# Nanobody variants against a Mesorhizobium MmgE/PrpD family protein

The target was an MmgE/PrpD family protein from an unclassified Mesorhizobium, possibly a single domain of it: MIKYHPVRLNELIDHYMETRSPHRSPVSVAAATRAILTVMPDCAVESPQLSNMIARSAVKHGHAVSFDLMTA

The starting nanobody, numbered sequentially along its chain, was: EVQLVESGGGLVQPGGSLTLSCAASGFTVSDYLMAWYRQAPGKKRELVAFILIDGFRYYMDSVKGRFTISRDNAKNSVYLQMNSLRAEDTAVYYCAAYYGPGRFNSWGQGTLVTVSS

The two are predicted to dock like this:
Amino acid sequence: MIKYHPVRLNELIDHYMETRSPHRSPVSVAAATRAILTVMPDCAVESPQLSNMIARSAVKHGHAVSFDLMTA
Amino acid sequence: EVQLVESGGGLVQPGGSLTLSCAASGFTVSDYLMAWYRQAPGKKRELVAFILIDGFRYYMDSVKGRFTISRDNAKNSVYLQMNSLRAEDTAVYYCAAYYGPGRFNSWGQGTLVTVSS
């Protein structure tokens, strides 16, 4: 059974953002997702929701955001 | 199938205003992160603004205070209100839906905004 705890997930994401310099490069949503899932491999939060949490935290911590978008 | 259709682009003088629209079909805009990007000739496509599922809004620094992203769930549409337009805002503007890392994202065909005196 995969466990999900919203407070713990938010804390991991916030910590990720706190350890990065806001003056360097944009936060990659793909890279942040991989880092979070490395620490919490049983995360049950679906991709759109996780991406929203990551983007929100990045902006809250003064980071620009980069999405891994592909053109059609 | 999924479609995003941008409209509202055109020629406008500096200081003018335009409202861009993005009509979506095949999915519900309030379920995903929706964004506006722009691409000027010879430049990389850049993020302009996004709106999160819960309505949180982000703007790039150069447009903050001048542009407003909004969502109308009844019309399944996203808008970009652009005020105090400058020559530097000239670009093709694209609406995008972000499904997550490693997933194909949906894009519209773009709408051209030209700001010229």

Every structure and change in binding described here came from computation, not measurement.

## Trial 1: I53→N and Y99→V

In the binder's CDR2, I53 rested against target N52 and hydrogen-bonded to it through the backbone, while Y99 in CDR3 grazed target S47 and P48. With both replaced, the complex was predicted to form about as readily. N53 kept both interactions and V99 stayed peripheral, suggesting that neither original side chain was essential. The starting design remained the current lead.

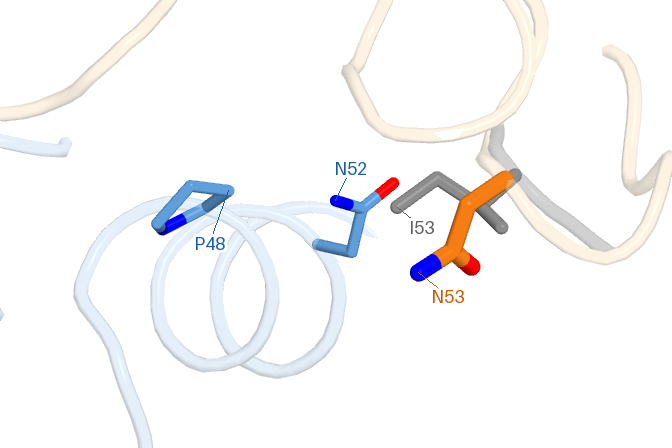
I53→N is shown near target P48 and N52, with the old side chain gray, the new one orange and target residues blue. Dashes in these pictures mark polar contacts in a single prediction; some don't hold up in repeat predictions, and the text doesn't count them.

## Trial 2: F50→R and Y58→F

Also in CDR2, F50 covered target A55, V65 and F67, and Y58 touched target V59. For this pair, the predicted outcome was a large loss of affinity. No reliable binding pose emerged, so contacts offered no explanation, although burying a charge in a hydrophobic patch is usually costly.

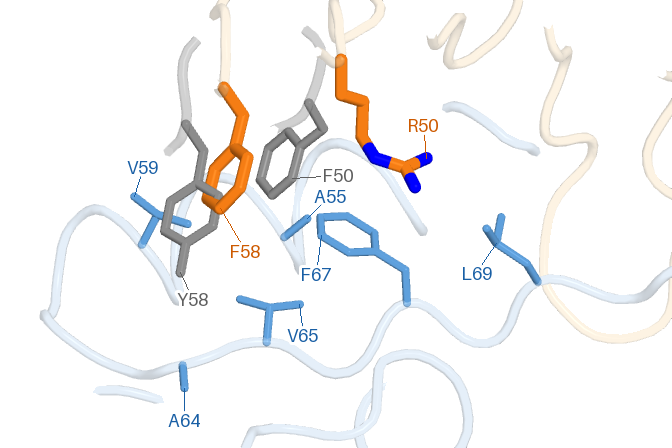
F50→R and Y58→F are shown with target A55, V59, V65 and F67.

## Trial 3: L33→I and F56→I

L33 in CDR1 touched target F67, and F56 in CDR2 lay against target R56 and V59. Relative to the current lead, these replacements made a far better predicted binder. I33 kept F67 and added target S51 and N52, while I56 kept only R56 and binder F50 left target A55. Isoleucine's earlier branching may have fitted the target helix better at position 33, but neither replacement was tested alone. Both were carried forward.

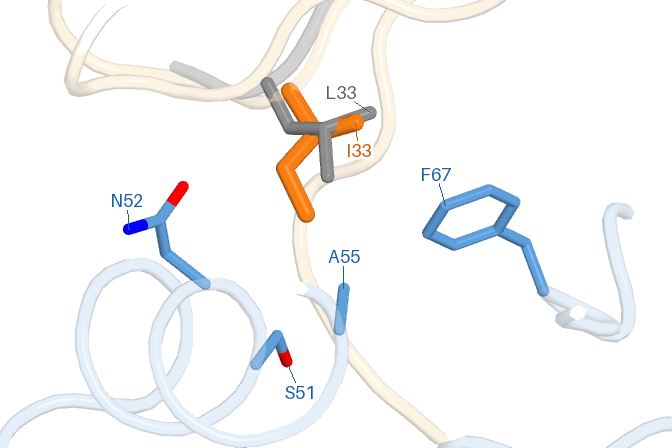
L33→I is shown beside target S51, N52, A55 and F67.

## Trial 4: D54→N and Y98→I

D54 in CDR2 formed a salt bridge with target R56, and Y98 in CDR3 nestled among target V29, S51, F67 and L69. The computed effect on binding was negative. Neutral N54 lost the bridge, and the shorter I98 reached only F67 and L69. Either loss could have been responsible.

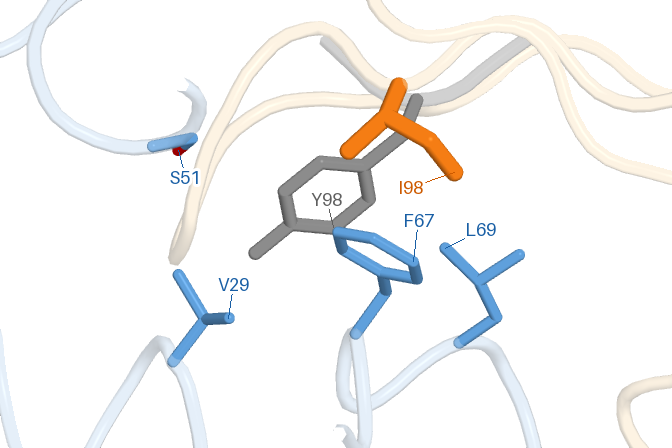
Y98→I is shown among target V29, S51, F67 and L69.

## Trial 5: Y98→M and P101→M

Y98 occupied that same pocket, while its CDR3 neighbor P101 sat on target V29, A30 and T33. In the model, the two methionines seemed unfavorable to binding. M98 touched only target F67, and M101 met target T33, L37 and S47. The loop gained backbone hydrogen bonds, but these apparently did not make up for the lost packing.

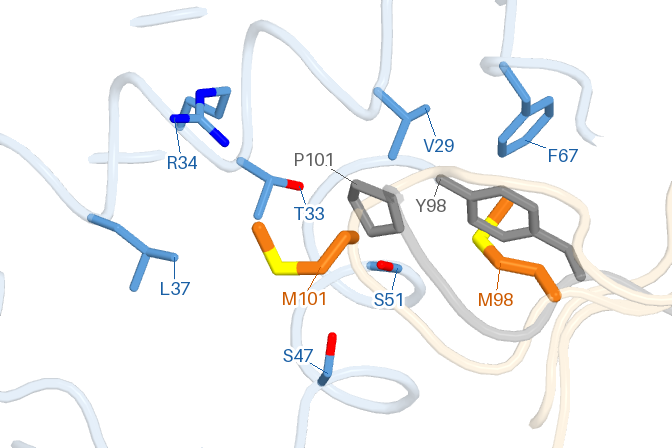
Y98→M and P101→M are shown with target V29, T33, L37, S47 and F67.

## Trial 6: N105→Y

N105, late in CDR3, leaned on target L69. Upon its replacement, the modelled complex formed less readily. Y105 merely brushed target F67, binder Y37 and Y98 both lost target L69, and binder Y58 lost target V59. The bulky ring probably disturbed the surrounding fit.

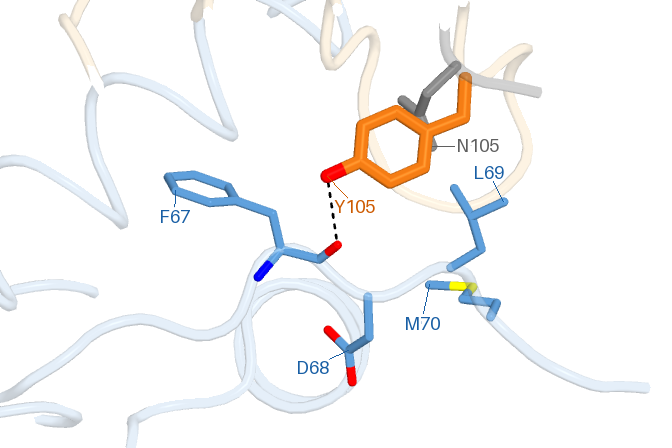
N105→Y is shown beside target F67, D68, L69 and M70.

## Trial 7: Y98→K

Here the binder's Y98, which spanned target V29, S51, F67 and L69, was changed alone. The prediction was a large drop in affinity. K98 retained only F67, and binder P101 came away from target A30 and T33. A flexible, charged chain was likely a poor substitute for a ring in this mostly nonpolar pocket.

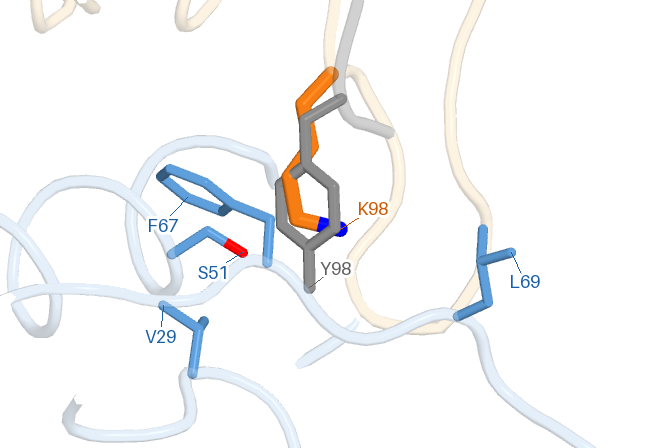
Y98→K is shown among target V29, S51, F67 and L69.

## Trial 8: Y98→Q and P101→Y

Binder Y98 and P101 shared target V29, with the proline also covering A30 and T33. Compared with the current lead, the variant was a poorer predicted binder. Q98 touched target F67 and hydrogen-bonded to S51, while Y101 made just a backbone hydrogen bond to target S47. Again, new polar contacts seemed not to repay lost packing.

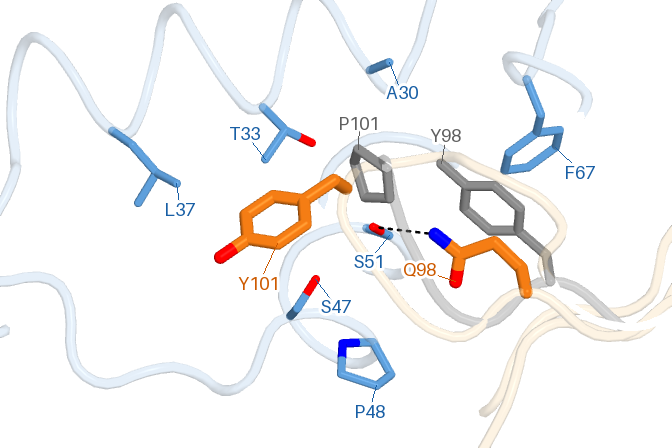
Y98→Q and P101→Y are shown with target A30, T33, S47, S51 and F67.

## Trial 9: Y58→R and F104→R

Y58 lay on target V59, while F104 in CDR3 only skimmed target M70. The predicted effect on binding was positive. R58 still touched V59, R104 had no stable partner, and the binder's framework L47 picked up target F67. These small contact changes did not clearly explain the gain or assign it to either arginine. Both joined the current lead.

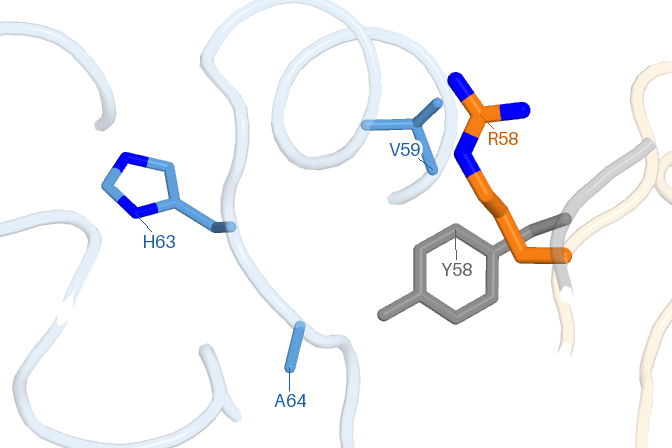
Y58→R is shown near target V59, H63 and A64.

## Trial 10: F50→N

Binder F50 now sat against target V59, V65 and F67. In the model, asparagine there appeared strongly unfavorable to binding. N50 held on to F67 but lost both valines, suggesting that this patch needed a large hydrophobic partner.

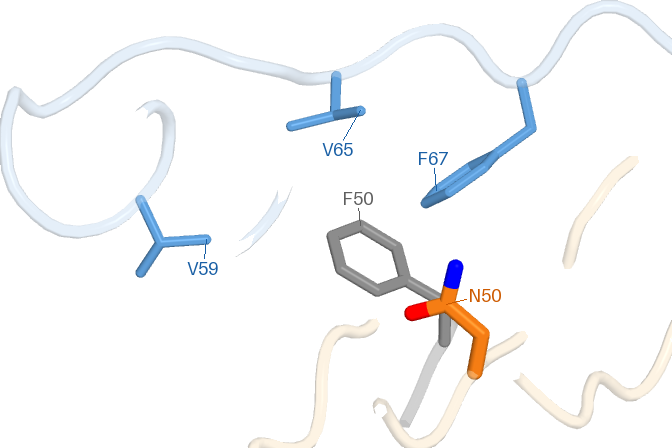
F50→N is shown facing target V59, V65 and F67.

## Trial 11: F50→S and I53→V

F50 covered that hydrophobic patch, and I53 contacted target N52. After these replacements, the complex was predicted to form far less readily. The binder could not be placed with confidence. Losing the ring at position 50 was the likelier cause, given the previous trial, though V53 may have contributed.

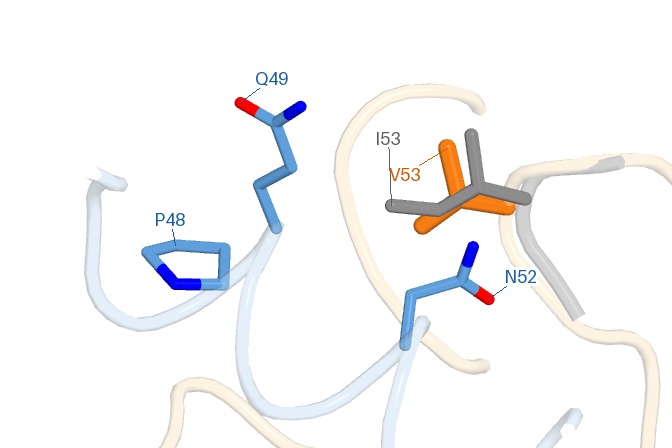
I53→V is shown near target P48, Q49 and N52.

## Trial 12: Y98→I and N105→D

Y98 filled its pocket and hydrogen-bonded to target D68, while N105 touched target L69. The computed outcome was a loss of affinity. D105 kept its contact, but I98 gave up target V29, S51 and the D68 bond. That pointed toward position 98, without excluding a cost from the new charge.

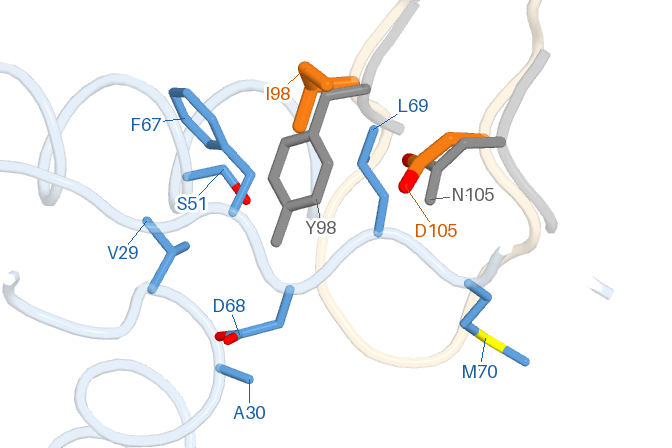
Y98→I and N105→D are shown with target V29, S51, F67, D68 and L69.

## Trial 13: F50→D and A96→I

F50 faced target V59, V65 and F67, whereas A96, at the base of CDR3, scarcely reached target L69. Against the current lead, the pair made a far poorer predicted binder. There was no dependable pose to inspect, but a carboxylate would plausibly have suited that greasy patch badly.

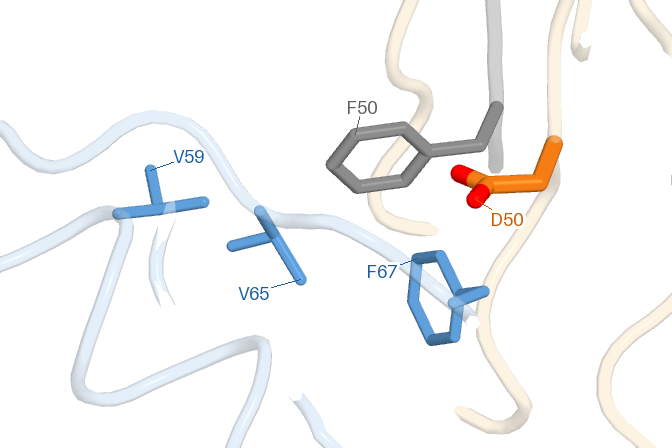
F50→D is shown facing target V59, V65 and F67.

## Trial 14: F50→Y and Y98→W

The binder's F50 and Y98 both touched target F67, each from its own patch. The modelled effect of enlarging them was strongly negative. Y50 lost target V59, and W98 touched only target F67 and D68, without the hydrogen bond. Being aromatic was apparently not enough at one or both positions.

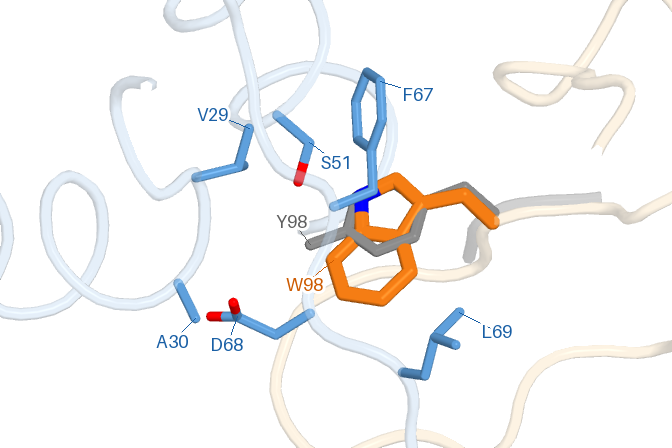
Y98→W is shown among target V29, S51, F67, D68 and L69.

## Trial 15: G102→H

G102 in CDR3 made a backbone hydrogen bond to target D68. Placed in the current lead, histidine seemed favorable to predicted binding. H102 settled against target M70, binder P101 gained packing and a backbone-to-backbone hydrogen bond with M70, and binder Y98 bonded to the backbone of D68. This grip on the target loop probably outweighed the losses, which included contacts from framework Y37 and W107 to target L69. The replacement was kept.

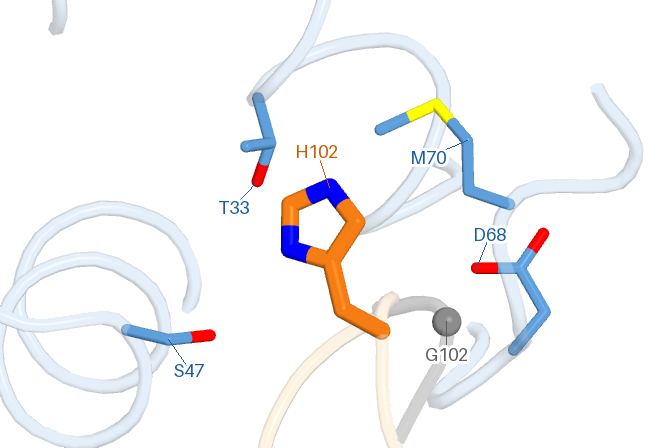
G102→H is shown with target T33, S47, D68 and M70.

## Trial 16: F50→W and Y98→I

F50 still covered its patch, and Y98 now met target V29, S51, F67 and D68. With both replaced, the computed complex formed less readily. W50 missed target V59 and I98 kept only target F67, so a poorer fit at either site could have explained the result.

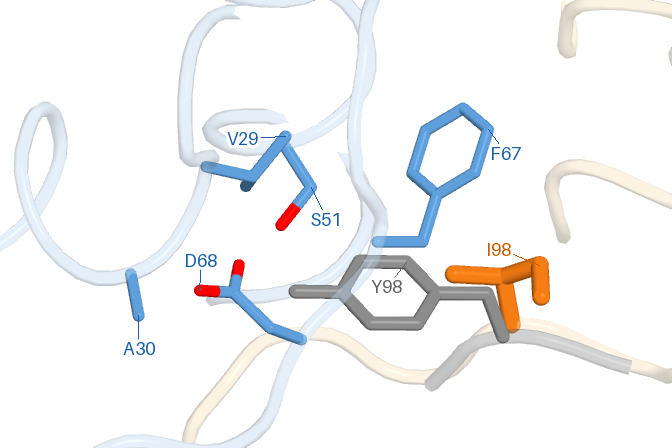
Y98→I is shown among target V29, A30, S51, F67 and D68.

## Trial 17: R58→Y and Y98→D

R58 touched target V59, and Y98 linked its pocket to the backbone of target D68. The predicted outcome was a steep fall in affinity. The pose shifted, with Y58 touching target V59 and A64, D98 bonding to target S51 and touching M70, and binder P101 leaving target A30 and T33. The resemblance to Y98→K suggested that trading this ring for a charge unseated CDR3.

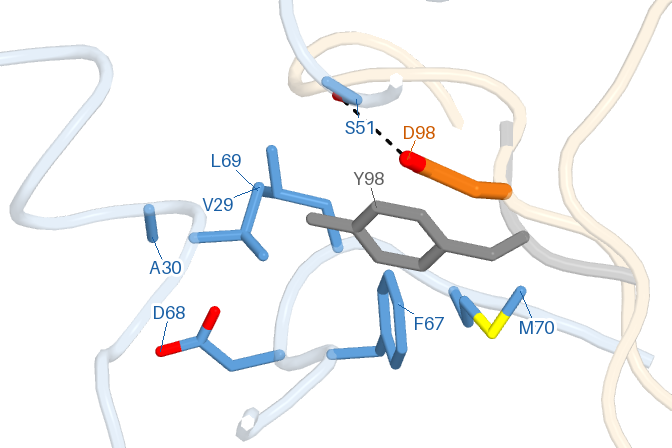
Y98→D is shown with target V29, S51, F67, D68 and M70.

## Trial 18: F50→W and P101→L

F50 lay on target V59, V65 and F67, while P101 bridged target A30, T33, L69 and M70. Relative to the current lead, this was a much poorer binder in the model. W50 again missed V59. L101 reached target R34 but lost L69 and M70, and binder Y98 let go of target D68. Proline's rigidity may have organized these loop contacts, though its contribution was not isolated.

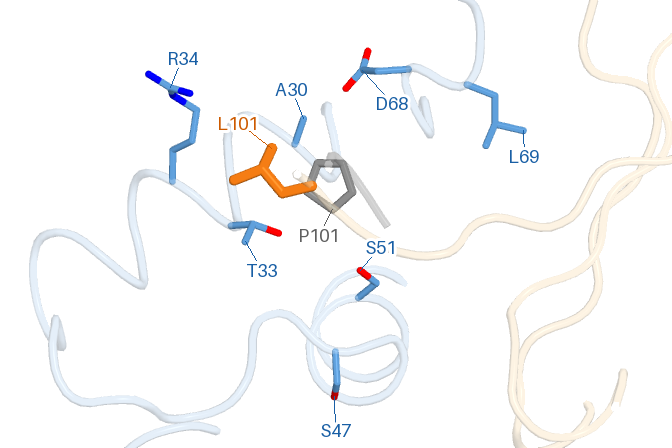
P101→L is shown near target A30, T33, R34, D68 and L69.

## L33→I, F56→I, Y58→R, G102→H and F104→R together

The best design came from trial 15, carried these five replacements, and was predicted to bind far better than the start, with a confidently modelled interface.

Its sequence was: EVQLVESGGGLVQPGGSLTLSCAASGFTVSDYIMAWYRQAPGKKRELVAFILIDGIRRYMDSVKGRFTISRDNAKNSVYLQMNSLRAEDTAVYYCAAYYGPHRRNSWGQGTLVTVSS

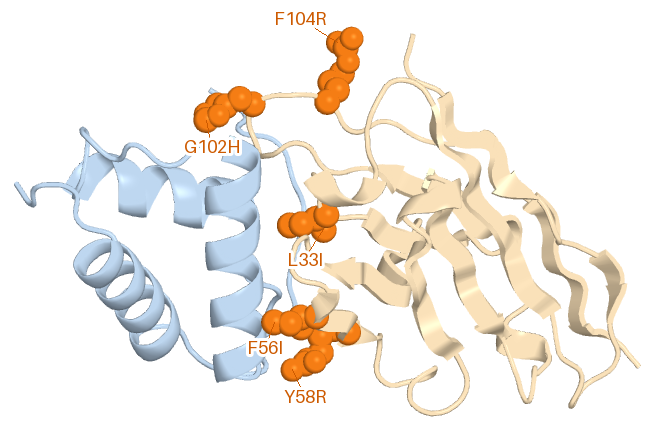
The whole final complex is shown with the target pale blue, the binder pale orange and side chains that differ from the start as orange spheres.

So what did this target want? The predictions favored a hydrophobic cluster around target F67, with binder F50 extending to target V59 and V65, and binder Y98 reaching target V29, S51 and D68. Isoleucines at binder positions 33 and 56 were favored as a pair, as were arginines at 58 and 104.

Around that core, the preferred binder held target M70 with P101 and H102, and kept acidic D54 opposite target R56, although the proline and aspartate were only ever changed alongside other residues. Positions 53 and 99 tolerated asparagine and valine.

The predictions argued against a bulky ring at binder position 105 and, above all, against a small polar residue at 50 or a charge at 98. Every variant that altered F50 or Y98 was predicted to bind less well, even when other aromatic rings took their place.